# A nanobody against the helical face of a DUF86 protein

The target was a DUF86 domain-containing protein from Pseudomonadota, and the sequence used may represent only one domain. The site was mostly helical, with nonpolar side chains lying beside an acidic stretch.

Target sequence: MSTEYRIPDYLEKIRGLCLDIQAFIDGVSLEEFLDDKCIENAVAMSLIAMGEIVTVIHHKHPEFLLEHKHIPWKYMRGMRNIIAHGYFELDFEVIYETANESIPELLTQINELIDKLDK

Starting nanobody (VHH): QVQLVESGGGLVQTGDSLRLSCAASGRTSGIQGMGWFRQAPGKERELVAAIRSLSGRTYYADFAKGRFTISRDNAKNMLYLRMSSLKPEDTAVYYCAALGPFSGSFSVEDINYWGQGTQVTVSS

Predicted structure:
């Protein structure tokens, strides 16, 4: 069994995490999110996993990230670092805003990119 | 992809008030927050005030508290800074700024989009 992933495999993982996050907060208001540690942690962990995938792409395929600068790769890695290194000081309003505002746009961008690579 | 255009700067006297405006255009759907920064000659760019897009939560630098008010008009894609009781030390270029997707803070390094700046000069 091969453990080596190609760029489309990494993009599919990012897409899956976007869909998971959308499912976790579907119908969940900011107020409800801030009162639900389980949902908070599910979203936070998904954002960590996403940033780790971007870190792997950065190390193995840095030219790919440079070719697609319209996707916020740097800030996705930055979000992972904020969560991983400052969890107890984390502003969960920012986590919710990322899930509610950033994830839909990223999903659109990832879908477009996956479509381009299938050619 | 986002363009920010400031207006409202100028020369005023100590104690005056001034309102800065910033028009945002382009692909604004991913903006998570907007703010005002300033840079005086020989100093680093610093946060003045900011507002998060979804919550509307506002942030102010200590020097701005009680004197400056940030606000926005979502229908017009406008950001405002009302400055009152202006002092000579408020003299600076004021920049409109916007946070893009996944940005976690209003630090200078996290800002995705900058305006060209508008000069505010406060004479004694």
């Amino acid at each position: 069994m091969s453990t080596e992933y190609r760029i489309p495999d990494y993009l599919e993982k990012i897409r899956g995490l976007c869909l998971d996050i959308q499912a976790f907060i579907d119908g969940v208001s900011l107020e409800e999110f801030l009162d639900d540690k389980c949902i908070e942690n599910a979203v936070a962990m998904s954002l960590i996993a996403m940033g780790e995938i971007v870190t792997v792409i950065h190390h193995k395929h840095p030219e790919f990230l440079l070719e697609h600068k319209h996707i916020p790769w740097k800030y996705m890695r930055g979000m992972r670092n904020i969560i991983a290194h400052g969890y107890f000081e984390l502003d969960f309003e920012v986590i919710y805003e990322t899930a509610n505002e950033s994830i839909p746009e990223l999903l659109t961008q990832i879908n477009e990119l996956i479509d381009k690579l299938d050619k | 992809q986002v363009q920010l255009v400031e207006s409202g700067g100028g020369l005023v006297q100590t104690g005056d008030s001034l309102r800065l405006s910033c028009a945002a255009s382009g692909r604004t759907s991913g903006i998570q927050g907007m703010g005002w920064f300033r840079q005086a000659p020989g100093k680093e760019r610093e946060l003045v005030a900011a507002i998060r897009s979804l919550s509307g939560r506002t942030y102010y630098a200590d020097f701005a508290k009680g004197r400056f008010t940030i606000s926005r008009d979502n229908a017009k894609n406008m950001l405002y800074l009302r400055m009152s009781s202006l002092k000579p030390e408020d003299t600076a270029v004021y920049y409109c700024a916007a946070l893009g997707p996944f940005s976690g803070s209003f630090s200078v390094e996290d800002i995705n989009y900058w305006g060209q700046g508008t000069q505010v000069t406060v004479s004694s």

Residues are numbered sequentially along each chain, not by an antibody scheme. Every structure and outcome here was computed, and none was measured in a laboratory. A script chose the mutations, and each variant was compared with the best design so far, called the working design.

## The three loops across the site

The first variant combined S29→A, Y59→I and G104→R. The original residues only grazed the target: S29 in CDR1 near E101 and E105, Y59 in CDR2 near D91, and G104 in CDR3 near M79, I82 and V94. The model expected binding to hold, and the starting design was retained. R104 reached target I82, but binder S55 switched its hydrogen bonding from target E97 to E93, and binder R52 left target V94. Gains and losses may have cancelled.

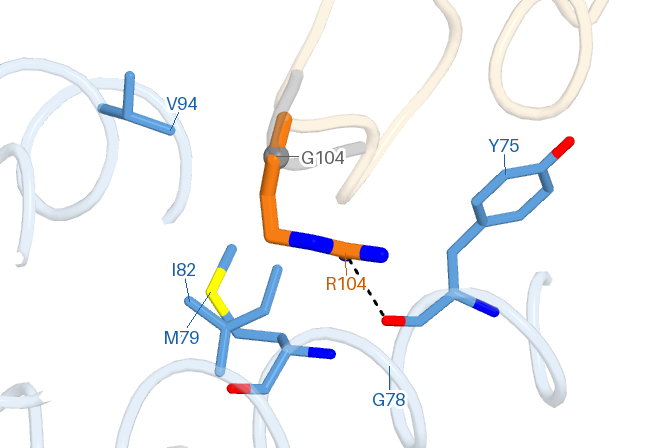
G104→R, with the old residue in gray, the new in orange, and target Y75, G78, M79, I82 and V94 in blue. The close-ups each come from a single predicted structure, whose polar contacts are dashed; a bond that most other predictions lack is treated as absent in the text.

Next came L54→S, S55→E and R57→Y in CDR2. L54 had rested on target Y96 and E97, S55 had hydrogen-bonded to E97, and R57 had formed salt bridges with target D91 and E93. The predicted effect was strongly unfavorable, and the set was dropped. The model could not place this binder reliably. Adding an acid and removing an arginine beside an acidic surface plausibly caused repulsion, though no mutation was isolated.

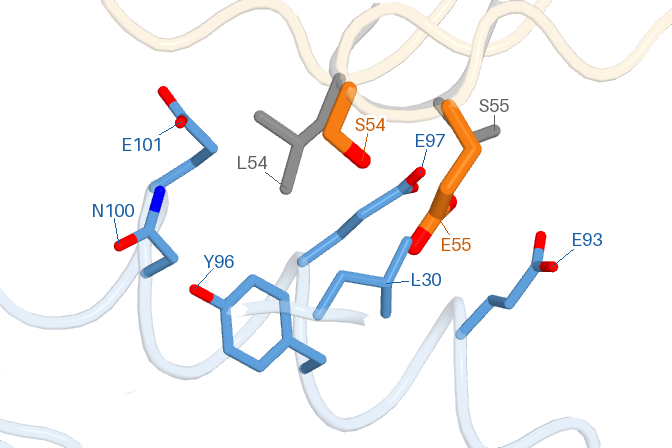
L54→S and S55→E, laid onto the earlier pose near target E93, Y96, E97 and E101.

In CDR3, P101→M, G104→N and S107→E were made together. P101 had touched target S102, G104 made only glancing contact, and S107 had no stable partner. With these changes, the binder was predicted to grip more tightly, and all three entered the working design. M101 spread across target P72, S102, E105 and L106, N104 met target I82, and E107 stayed free. Broader packing probably helped, but the credit could not be divided.

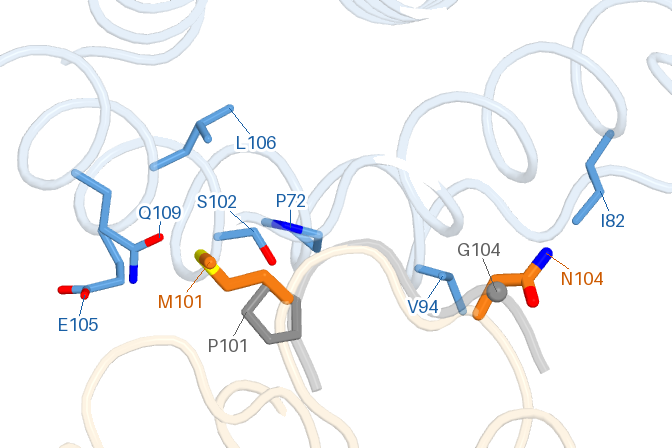
P101→M and G104→N with target P72, I82, S102, E105 and L106.

F102→M and S103→A followed. Binder F102 had sat in a largely nonpolar pocket of target L47, M50, Y75, M76, M79, T98, S102, I103 and L106, while binder S103 lay against Y75. The model expected binding to fall, so neither was kept. M102 preserved the backbone hydrogen bond to target S102 but lost L47, M50, I103 and L106, and A103 still met Y75. Methionine may have filled the pocket less well than the ring, although the alanine could also have contributed.

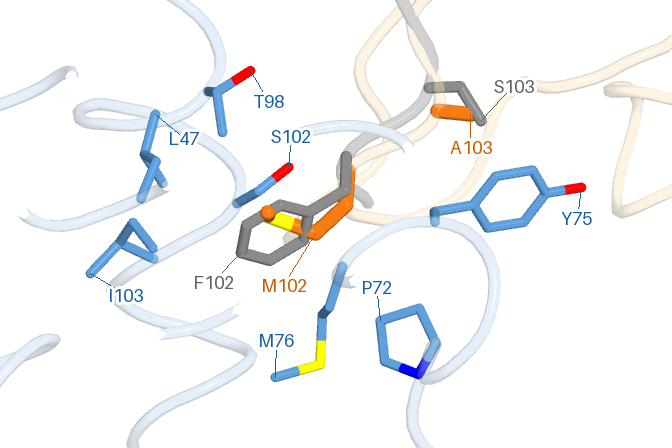
F102→M and S103→A with target L47, P72, Y75, M76, T98, S102 and I103.

## CDR2 and the acidic stretch

I31→T was paired with S55→D. I31 in CDR1 had no lasting target contact, whereas S55 hydrogen-bonded to target E97. The computed effect on binding was highly unfavorable, and the pair was discarded. No dependable binding arrangement emerged. Repulsion between the new aspartate and the target's glutamates was a likely cause, but an effect of T31 on loop shape could not be excluded.

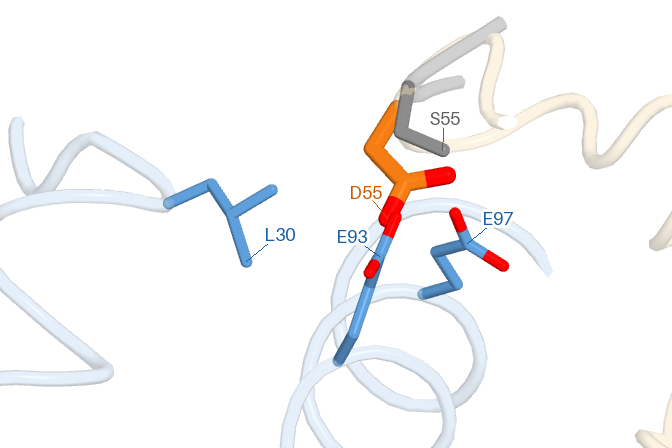
S55→D, laid onto the earlier pose beside target L30, E93 and E97.

Another variant carried R52→I and N112→S. R52 had lain against target E97 and formed a salt bridge with it, and N112 in CDR3 had touched target Y75. This binder was predicted to grip far more loosely than the working design and was set aside. Its placement was too uncertain to read contacts. Isoleucine offered no positive charge to the acidic surface, which may have mattered, as might the shorter side chain at 112.

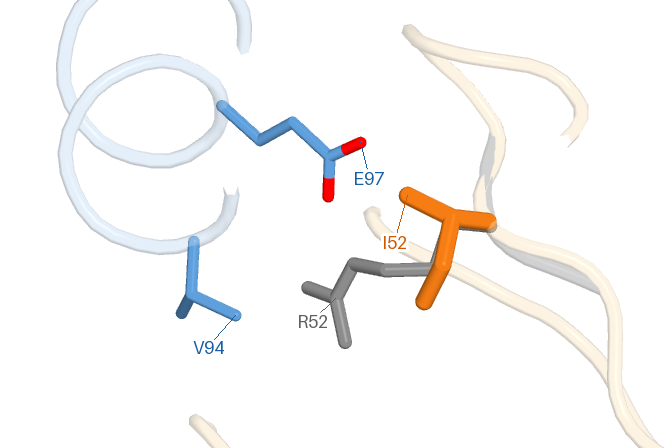
R52→I, laid onto the earlier pose beside target V94 and E97.

R52→N and S55→Y then replaced both the arginine paired with target E97 and the serine hydrogen-bonded to it. The model expected binding to fall sharply, and the working design stood. Again there was no trustworthy complex to inspect. Lost charge at 52, crowding by a large ring at 55, or both could have been responsible.

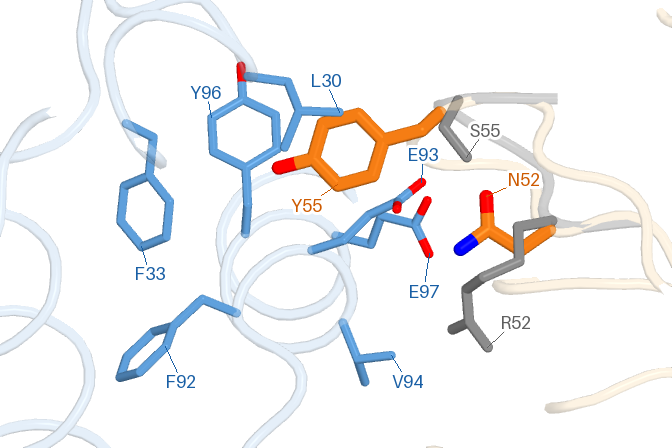
S55→Y and R52→N, laid onto the earlier pose near target L30, F33, E93, Y96 and E97.

L54→V shortened a binder side chain that contacted target Y96, E97, N100 and E101. The predicted effect was neutral, so leucine stayed. Valine kept all of these neighbors except N100, suggesting that a smaller nonpolar group could cover this patch adequately.

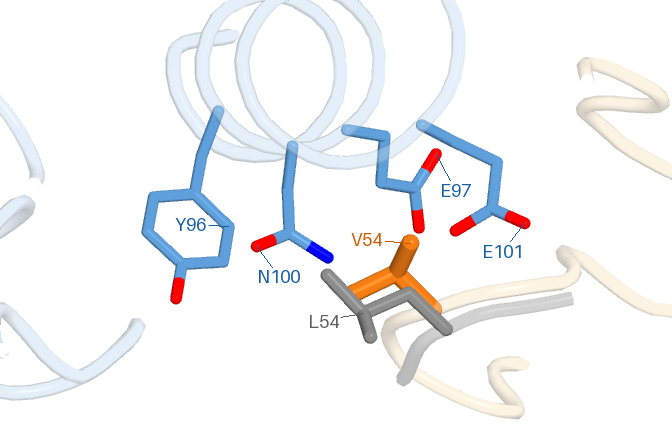
L54→V against target Y96, E97, N100 and E101.

## The nonpolar pocket and its surroundings

S103→I enlarged the CDR3 residue lying against target Y75. The resulting binder was expected to grip about as tightly as the working design and was not adopted. The isoleucine still touched only Y75. Elsewhere, binder N104 gained target V94, while binder S55 lost its hydrogen bonding to target E97. The added bulk apparently found little new surface to cover.

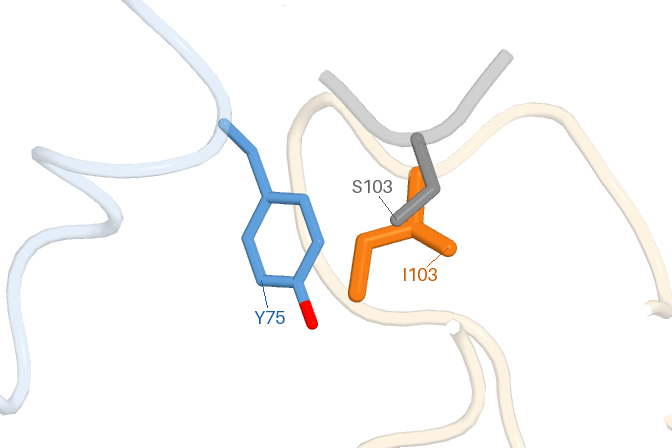
S103→I beside target Y75.

N104→T altered the next binder residue, whose asparagine had contacted target I82. The model expected binding to rise, and T104 joined the working design. Threonine nestled against target M79, I82 and V94. Its compact branch and methyl group probably suited this nonpolar cluster better than a polar amide did.

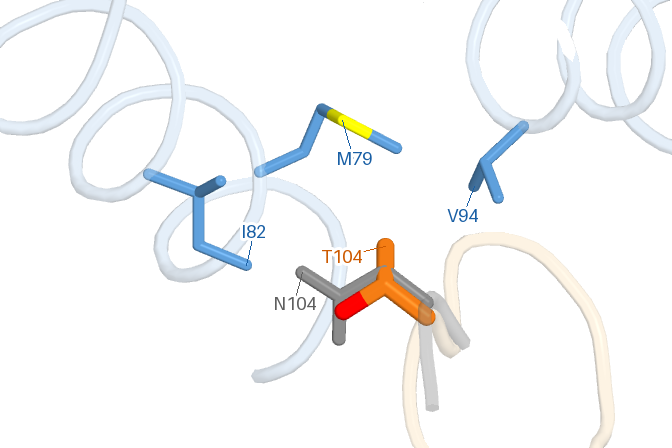
N104→T among target M79, I82 and V94.

R52→H changed only the CDR2 arginine that formed a salt bridge with target E97. The modelled effect was strongly unfavorable, and arginine was retained. Histidine scarcely reached E97, and binder S55 lost a hydrogen bond to target E93. Being shorter and mostly uncharged, histidine likely supplied neither the reach nor the charge that suited this surface.

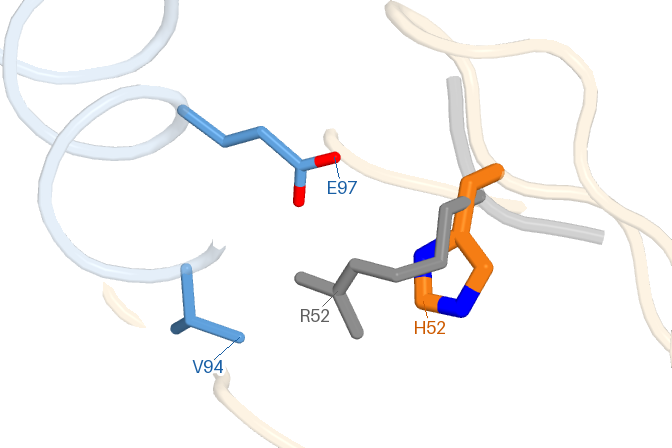
R52→H beside target V94 and E97.

In CDR1, Q32→E replaced a glutamine that hydrogen-bonded to target T98 and S102. The predicted grip was about as tight as before, so the working design did not change. Glutamate kept hydrogen bonds to both residues and leaned on T98, though it no longer bonded to that residue's backbone. These hydroxyl-bearing partners seemed able to accommodate either an amide or a carboxylate.

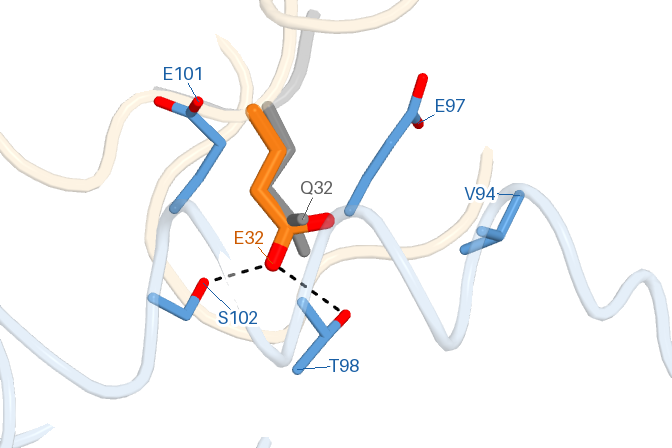
Q32→E with target E97, T98, E101 and S102.

F102→Y added a hydroxyl to the binder ring enclosed by target L47, M50, M76, I103 and their neighbors. The model expected binding to fall steeply, and phenylalanine stayed. Tyrosine retained most pocket contacts but lost M50, and binder T104 came away from target M79 and I82. Burying a hydroxyl without a hydrogen-bond partner was probably costly and may have displaced the loop.

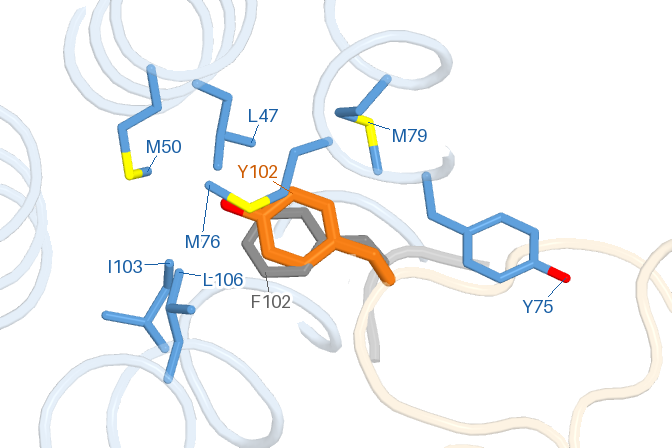
F102→Y among target L47, M50, Y75, M76, M79, I103 and L106.

R52→N was next combined with T104→Y. R52 had paired with target E97, and T104 had rested on target M79, I82 and V94. The predicted effect was very unfavorable, and both were rejected. N52 made a hydrogen bond to E97 in place of the salt bridge. Y104 kept threonine's partners, added target L90 and bonded to the backbone of target D91. Given the histidine result, losing arginine was the likelier cause, though tyrosine was never tested alone here.

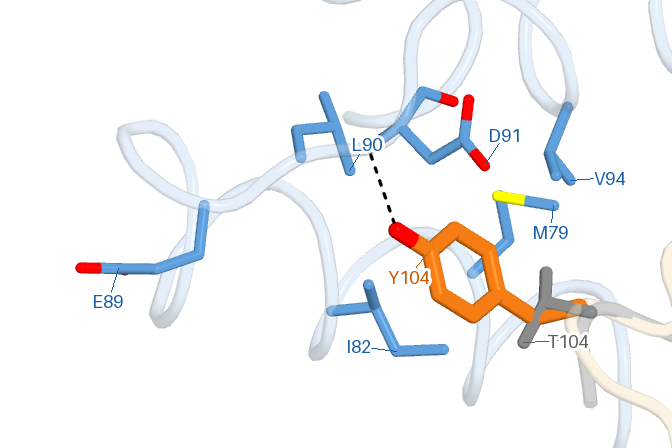
T104→Y with target M79, I82, L90, D91 and V94.

## The polar rim

R57→L removed the CDR2 arginine that formed salt bridges with target D91 and E93. This binder was predicted to hold the target more loosely and was not carried forward. Leucine found no stable partner, and binder S55 lost its hydrogen bond to E93. A long, positive side chain appeared better matched to this acidic edge.

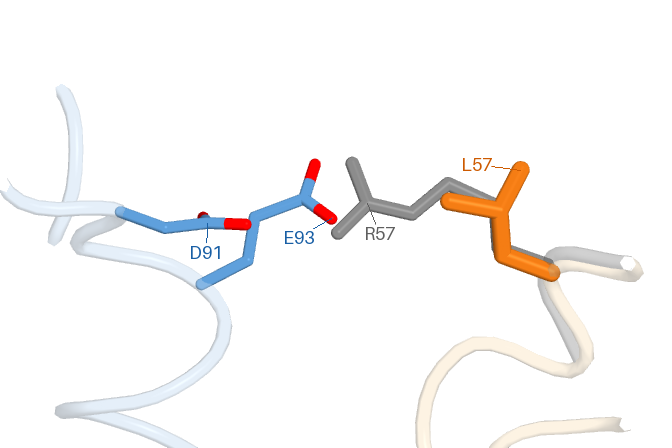
R57→L near target D91 and E93.

S103→K put a positive charge at the binder position touching target Y75. The model expected binding to fall, so serine remained. Lysine still met Y75, but binder F102 lost target L47 and M50 and gained P72, while binder R27 stopped packing against target E105. The lysine may have drawn the neighboring ring partly out of its pocket.

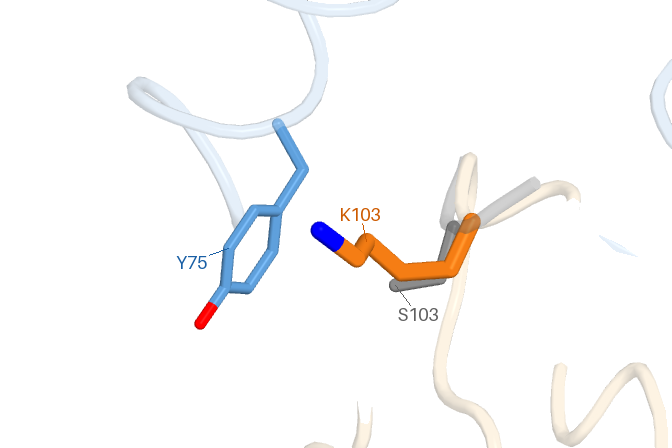
S103→K beside target Y75.

S55→T added a methyl group to the CDR2 serine, which at this stage hydrogen-bonded to target E93. The computed effect was favorable for binding, and T55 entered the working design. Threonine bonded to and lay against both E93 and E97 of the target, although binder F102 lost target L47. It likely helped by keeping a small, neutral hydrogen-bond donor while offering more surface.

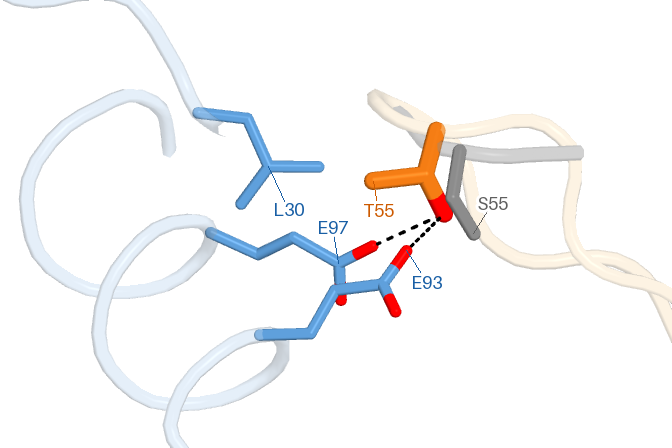
S55→T with target L30, E93 and E97.

Q32→E and L54→V were then tried together. Q32 had hydrogen-bonded to target T98 and S102, and L54 had contacted target Y96, E97 and E101. With both made, the binder was predicted to grip more tightly, and both were kept. E32 retained its bonds and packed against E97, T98 and E101, while V54 added target N100. New backbone hydrogen bonds ran from binder S53 and V54 to E97, and from binder G30 to E101. Binder T55 shifted its packing to target L30, and R52 lost its salt bridge but still touched E97.

Each mutation had been neutral alone, but on earlier designs lacking T55. The loops may have settled closer to the helix, though cooperation between the two could not be separated from the changed background.

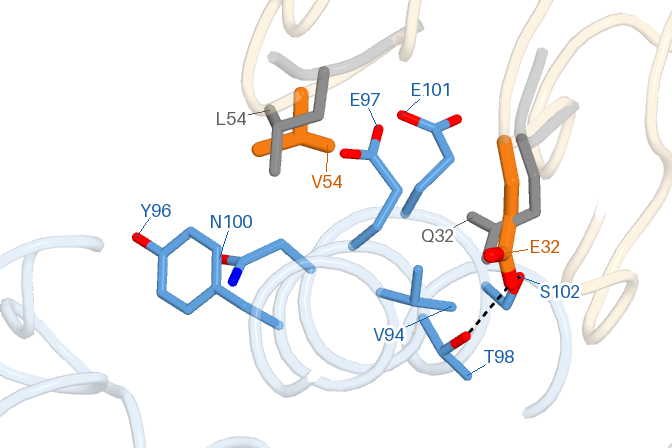
Q32→E and L54→V with target Y96, E97, T98, N100, E101 and S102.

## The interface as a whole

That variant was the best overall, carrying Q32→E, L54→V, S55→T, P101→M, G104→T (by way of asparagine) and S107→E. Its predicted binding was far better than that of the starting design, and its interface was modelled with confidence.

Final sequence: QVQLVESGGGLVQTGDSLRLSCAASGRTSGIEGMGWFRQAPGKERELVAAIRSVTGRTYYADFAKGRFTISRDNAKNMLYLRMSSLKPEDTAVYYCAALGMFSTSFEVEDINYWGQGTQVTVSS

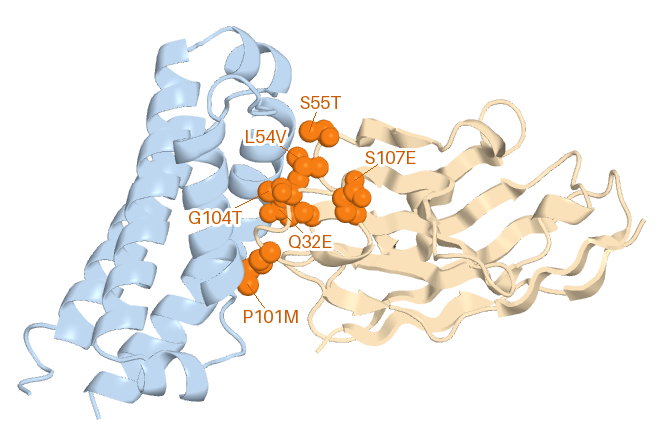
The final complex, with the target pale blue, the binder pale orange, and side chains that differ from the start as orange spheres.

On the target's nonpolar surface, the predictions favored phenylalanine at binder position 102 and a compact threonine at 104 against target M79, I82 and V94. Methionine at 101 extended the packing, though it was never tested alone. Tyrosine at 102 and lysine at 103 were changes to avoid, and methionine at 102 was suspect.

Along the acidic stretch, the predictions favored arginines at binder positions 52 and 57 and a small hydroxyl-bearing residue at 55, preferably threonine. Every variant that replaced R52 fared far worse, even though its salt bridge was absent from the final model. Acids or tyrosine at 55 also accompanied large predicted losses, always alongside other mutations. Glutamate at 32 and valine at 54 were favored as a pair in the presence of T55, with the binder's backbone hydrogen-bonding to target E97 and E101.